# Fitting a nanobody to a helical face of acylphosphatase

How do you cover a greasy patch without stranding the charges around it? On this acylphosphatase from Actinomycetota, a helix displays tryptophans among arginines and glutamates, with loops and a strand close by. The rings invite hydrophobic contact, while the charged groups need polar partners if a binder displaces their water.

Target sequence: MTGPGPRRDEARLSAWVHGHVQGVGFRWWTRARALELGLTGFASNRPDGRVHVVAQGSREACEKLLELLRSGETPGSVDKVIADWAEPDATMTGFSER

Starting binder, a 118-residue nanobody: EVQLVESGGGLVQPGGSLRLSCAASGYTVGTGYMGWYRQAPGKGREFVAAIDFTGYTSYADSVKGRFTISRDNSKNTVYLQMNSLRAEDTAVYYCAAFRRTSLKSLYWGQGTQVTVSS

Predicted structure:
């Protein structure tokens, strides 16, 4: 066994963002913030009007992104963010809008 | 102090074209993030397009294939080329900017009116 696995100090944030968050540049803004924090993942519009944000990197960077999502500084308006934490996925690269 | 000044709006027939400009001062185009939003009477402000410092662009679904965001760093200006205009594109168009890494980063211009009418 010689290949690298996921780093044990990394975290995976799964955040469900509620509010007026579609059609307002929220996914684009989230991507910009995530890349500046060194995070990989995606922001995805869901048919029910939510945005699903998945971010992976250091626990500290993921927590900073979560703070920004809740900060009142986003495009649109965020009513609440439901966050869950999971094991990192070593194959995740870049940060995309879906 | 950041100032964004939009120009190029006007009255145009459906199917026509306009090019909007956003001249920036106190903010260096090409070092951060810039975009266009629009607001029709009685509606909320809607995302249209954005461009970042690497040249990555993002568009609202309603304008993809018709609108193109671009910039000219030597003129410190961002553009929105709007083709195949429709009545539903009628709105005040706002330029927006924010610096990298700053929570207090979203600045707005005063807007330019675009009216698509036969």

All structures here, and all verdicts on whether a swap helps, harms or preserves binding, are computed rather than measured. Residues are numbered sequentially along each chain, not by an antibody scheme. Each step modifies the reference, meaning the best design so far, and is compared with it. The CDRs are the nanobody's variable loops.

## Step 1: Y33A

Does Y33A weaken binding?

Prediction: Yes, it does.

In CDR1, Tyr33 lies against the target's Trp28, Ala32 and Glu36 and hydrogen-bonds to that glutamate. Alanine reaches only the tryptophan. The binder's Phe53 picks up contact with the glutamate, but this apparently cannot replace the ring and hydroxyl.

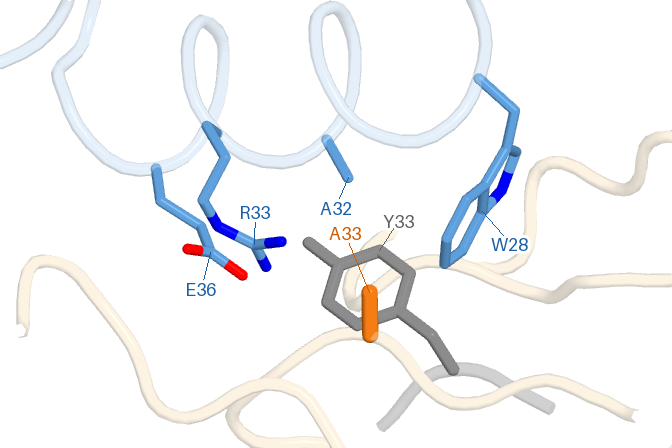
Y33A beside target Trp28, Ala32, Arg33 and Glu36, with the old side chain gray, the new one orange and target residues blue. Throughout, dashed lines are the polar contacts of just the one model drawn; a bond that most other predictions lack is treated as absent in the text.

## Step 2: S58L

What is S58L likely to do to binding?

Prediction: Likely diminish it greatly.

Ser58 in CDR2 sits against the target's Trp28 and hydrogen-bonds to its Glu97. With leucine, the binder cannot be placed reliably. A bulkier side chain with no hydroxyl plausibly suits this partly polar spot poorly.

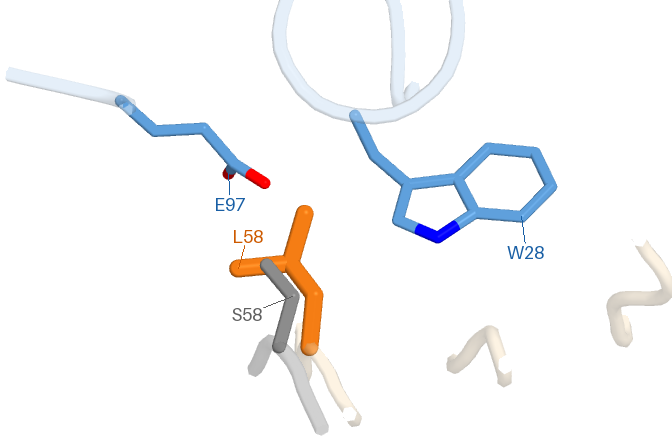
S58L with target Trp28 and Glu97.

## Step 3: Y56R

Is Y56R a gain, a loss or neutral for binding?

Prediction: A loss.

Tyr56 in CDR2 rests on the target's Trp28 and Arg31 and hydrogen-bonds to its Glu97. The swap brings a positive charge close to target Arg31. The binder shifts, and its Ser58 loses the bond to target Glu97, suggesting that repulsion disturbs the neighborhood.

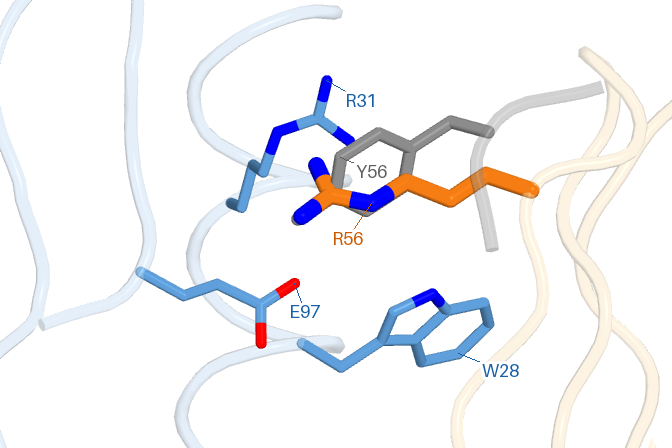
Y56R with target Trp28, Arg31 and Glu97.

## Step 4: Y33W+M34I+L103N

What is your call on Y33W+M34I+L103N: keep, cut or indifferent?

Prediction: Cut; binding worsens sharply.

In CDR1, tryptophan removes the hydroxyl that bonds to target Glu36, and isoleucine replaces a methionine that only grazes target Trp28. In CDR3, asparagine replaces a leucine resting on target Leu68. No dependable complex emerges, and the blame cannot be divided.

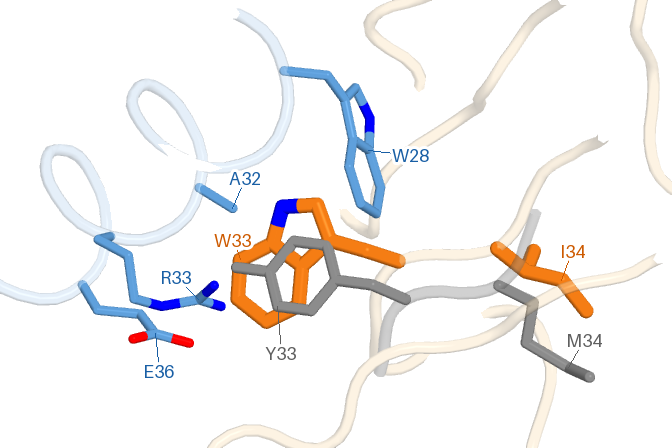
Y33W+M34I with target Trp28, Ala32, Arg33 and Glu36.

## Step 5: L103Q

Does L103Q weaken binding?

Prediction: No, binding looks unaffected.

The binder gives up its hydrophobic contact with target Leu68, and the glutamine merely brushes target Glu73. The leucine therefore seems to contribute little. The starting design remains the reference.

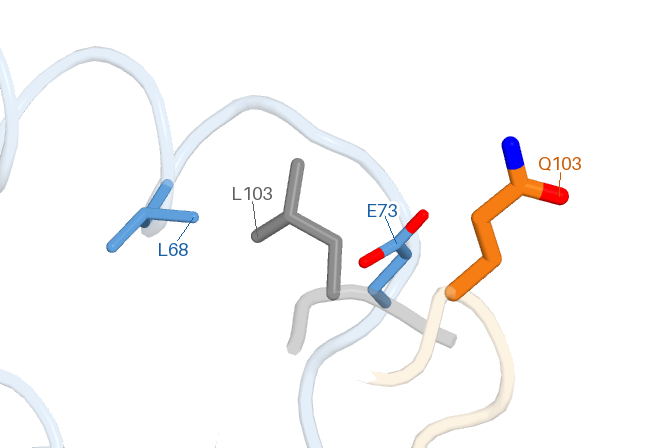
L103Q with target Leu68 and Glu73.

## Step 6: Y56F

What is Y56F likely to do to binding?

Prediction: Likely reduce it severely.

Phenylalanine retains the ring that meets target Trp28 and Arg31, lacking only the hydroxyl that bonds to target Glu97. Even so, the binder's placement becomes uncertain. So small a chemical change points to the importance of that hydrogen bond.

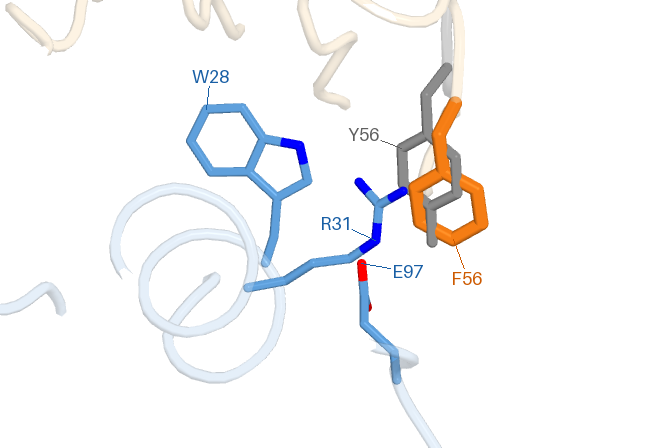
Y56F with target Trp28, Arg31 and Glu97.

## Step 7: S58G

Would you label S58G a gain, a loss or neutral for binding?

Prediction: A large loss.

Glycine has no side chain to touch target Trp28 or bond to target Glu97, and no convincing arrangement is found. Since shrinking the serine hurts, as does enlarging it, crowding alone is an unlikely explanation. Both swaps remove the hydroxyl.

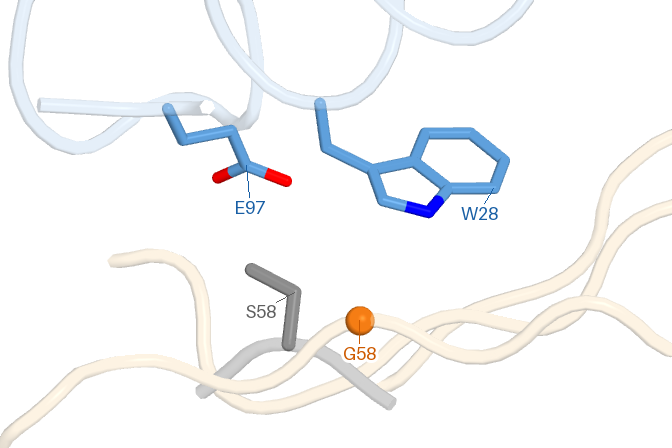
S58G with target Trp28 and Glu97.

## Step 8: T101F

Keep, cut or indifferent: where does T101F belong?

Prediction: Keep; binding improves.

Thr101 in CDR3 has no consistent contact with the target. Phenylalanine lies against target Glu36, with a backbone hydrogen bond to the same residue, and the binder's Ser102 gains a backbone hydrogen bond to target Arg33. The ring may help seat the loop along the helix. T101F joins the reference.

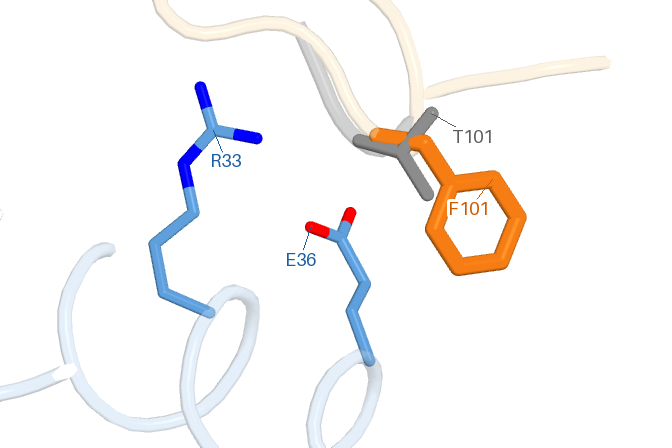
T101F with target Arg33 and Glu36.

## Step 9: F98M

Does F98M weaken binding?

Prediction: No, it strengthens it.

Phe98 in CDR3 now contacts the target's Trp28, Trp29, Ala32 and Arg33. Methionine keeps all but the alanine, while the binder's Tyr56 loses touch with target Trp28. A flexible hydrophobic chain might fit more comfortably, but the contacts do not explain the gain. The reference becomes F98M+T101F.

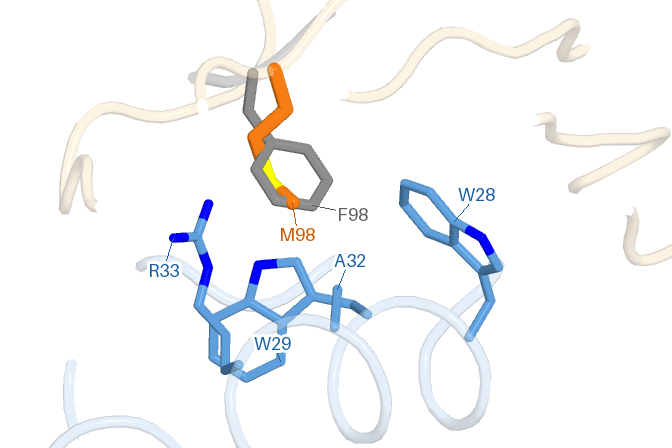
F98M with target Trp28, Trp29, Ala32 and Arg33.

## Step 10: S102R

What is S102R likely to do to binding?

Prediction: Likely nothing.

This CDR3 position keeps its backbone hydrogen bond to target Arg33, an interaction that need not depend on the side chain. The binder's Leu103 and Lys104 settle against target Glu73 without evident benefit, so the reference keeps serine.

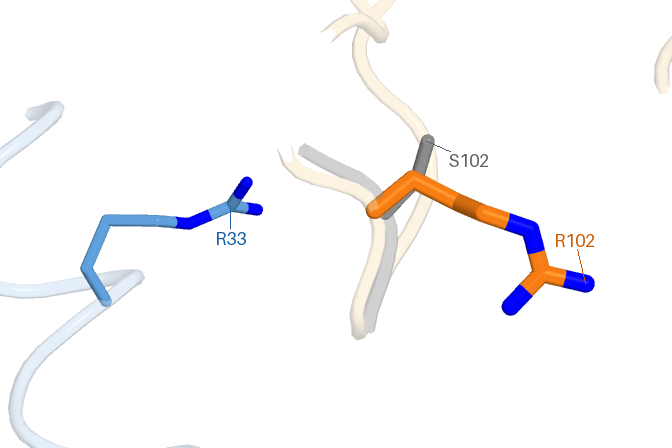
S102R with target Arg33.

## Step 11: S58K

For binding, is S58K a gain, a loss or neutral?

Prediction: A large loss.

Lysine still touches target Trp28 and replaces serine's hydrogen bond to target Glu97 with a salt bridge. However, it also approaches the target's positive Arg27, and the binder's Tyr56 loses its own bond to that glutamate. The salt bridge seems to be worth less than the arrangement it disrupts.

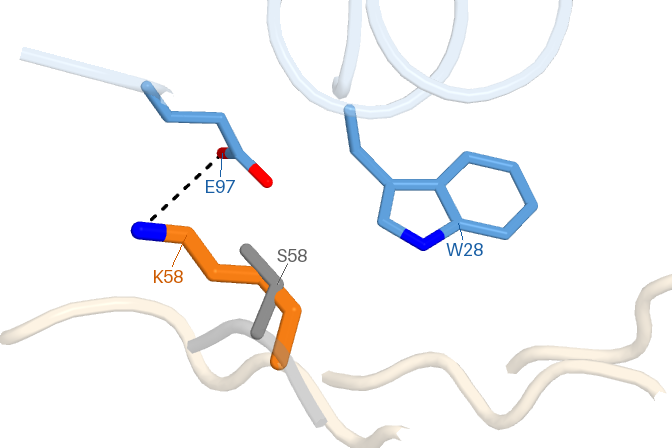
S58K with target Trp28 and Glu97.

## Step 12: L103G

What is your call on L103G: keep, cut or indifferent?

Prediction: Indifferent; binding is flat.

In this reference, Leu103 only skims target Leu68 and Glu73. Glycine makes similarly faint contact with both and with target Arg33. As in the glutamine swap, the leucine appears dispensable, and the reference is unchanged.

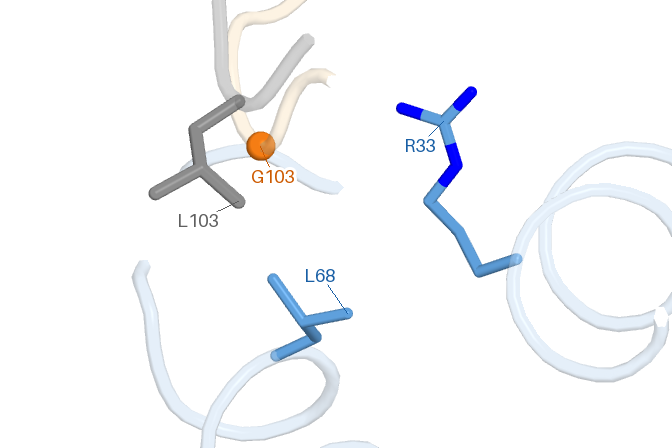
L103G with target Arg33 and Leu68.

## Step 13: Y33M+S58L+S102R

Does Y33M+S58L+S102R weaken binding?

Prediction: Yes, drastically.

The binder loses the Tyr33 hydroxyl facing target Glu36 and the Ser58 hydroxyl facing target Glu97, and its position becomes unclear. Alone, S102R is neutral and S58L very damaging, albeit in the starting design. The leucine could therefore suffice to explain the drop, leaving methionine's share unknown.

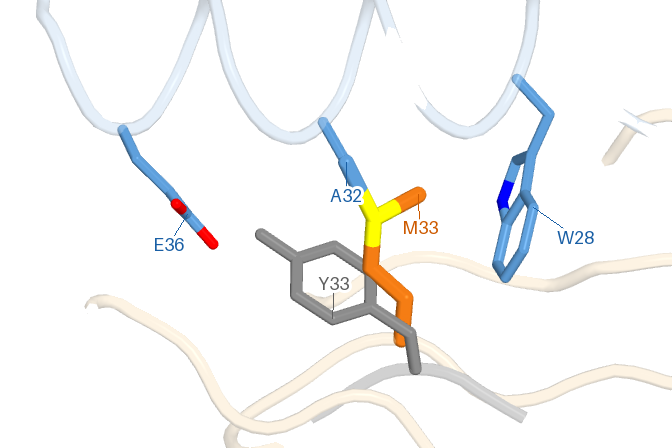
Y33M with target Trp28, Ala32 and Glu36.

## Step 14: Y56W+S102F+S105N

What is Y56W+S102F+S105N likely to do to binding?

Prediction: Likely diminish it greatly.

In the reference, Tyr56 bonds to target Glu97, Ser102 has its backbone bond to target Arg33, and Ser105 in CDR3 bonds to target Glu73. The variant gives no trustworthy structure to compare. Losing the tyrosine is a reasonable suspect, given Y56F, though the other swaps may contribute.

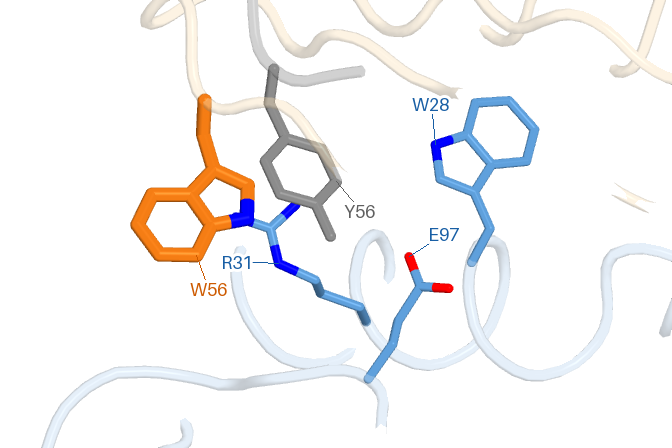
Y56W with target Trp28, Arg31 and Glu97.

## Step 15: D52I+F101L+S102W

Would you label D52I+F101L+S102W a gain, a loss or neutral for binding?

Prediction: A large loss.

Asp52 in CDR2 forms a salt bridge with target Arg31, which isoleucine cannot make. The other swaps alter the CDR3 stretch that meets target Glu36 and Arg33. With the binder's placement unresolved, the cause could be the lost charge, a disturbed loop or both.

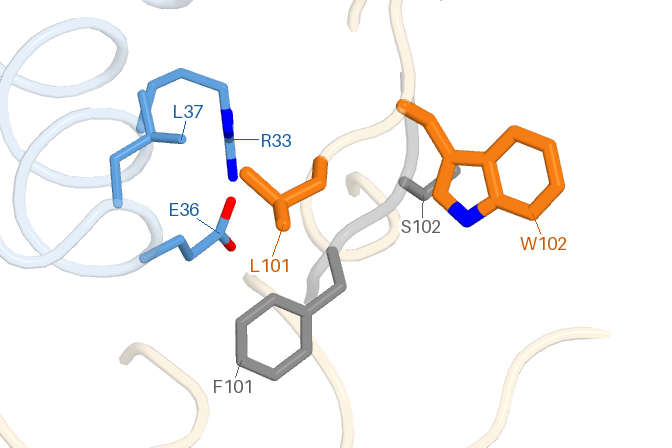
F101L+S102W with target Arg33, Glu36 and Leu37.

## Step 16: S58Y+R100T+F101I

Keep, cut or indifferent: where does S58Y+R100T+F101I belong?

Prediction: Cut; binding worsens sharply.

Tyrosine has a hydroxyl, but holds it much farther out than Ser58 does, perhaps too far for target Glu97. In CDR3, Arg100 hardly meets target Glu36, whereas Phe101 lies against it. The new contacts cannot be read reliably, and no swap is isolated.

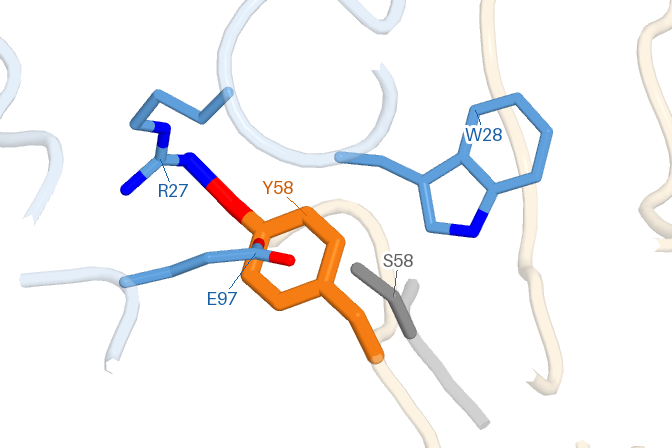
S58Y with target Arg27, Trp28 and Glu97.

## Step 17: M98F+L103S+L106F

Does M98F+L103S+L106F weaken binding?

Prediction: No, it strengthens it.

Leu106 in CDR3 has no persistent partner, but phenylalanine there reaches the target's Trp28, Trp29 and Pro75. The restored Phe98 regains target Ala32, Ser103 touches the target only lightly, and the binder's framework Tyr37 now leans on target Val24.

Wider aromatic coverage of the tryptophans is an appealing explanation, but the swaps arrive together. None earns sole credit, and the result does not show that phenylalanine beats methionine at position 98. All three enter the reference.

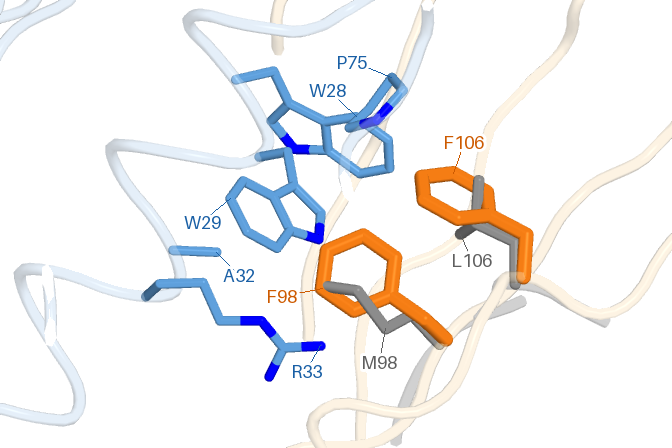
M98F+L106F with target Trp28, Trp29, Ala32, Arg33 and Pro75.

## The resulting design: T101F+L103S+L106F

The best design overall carries T101F+L103S+L106F, with position 98 back at its original phenylalanine. It is predicted to bind far better than the starting nanobody, and its interface is modelled with confidence.

Final sequence: EVQLVESGGGLVQPGGSLRLSCAASGYTVGTGYMGWYRQAPGKGREFVAAIDFTGYTSYADSVKGRFTISRDNSKNTVYLQMNSLRAEDTAVYYCAAFRRFSSKSFYWGQGTQVTVSS

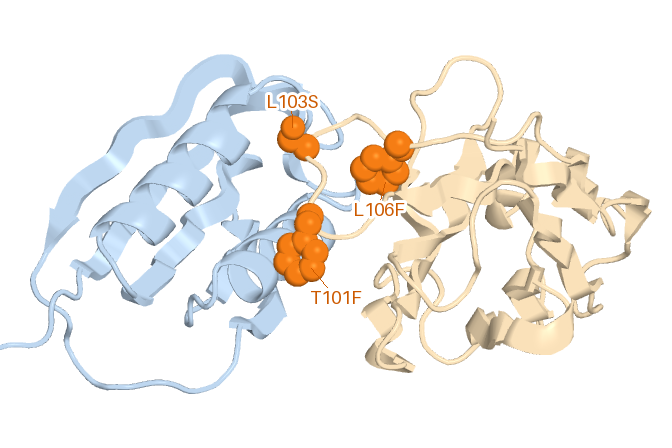
The whole final complex, with the target pale blue, the binder pale orange and the side chains that differ from the start as orange spheres.

## What this target wants from a binder

The predictions favor precise polar partners for the target's charges: binder Tyr33 for target Glu36, and binder Tyr56 and Ser58 for target Glu97. They also support keeping the binder's acidic Asp52 opposite target Arg31, although it is never changed alone. Framework Tyr37 and Phe47 meet the target's Gly23 to Gly25 loop, but their importance is untested.

In CDR3, the predictions favor hydrophobic coverage of the helix: methionine or phenylalanine at 98, phenylalanine at 101 and, less certainly, phenylalanine at 106. Binder position 103 tolerates small or polar residues, and 102 accepts serine or arginine.

They argue against removing or displacing the hydroxyls at binder positions 33, 56 and 58, and against positive charges at 56 or 58, where the target's inviting Glu97 has Arg27 and Arg31 close by.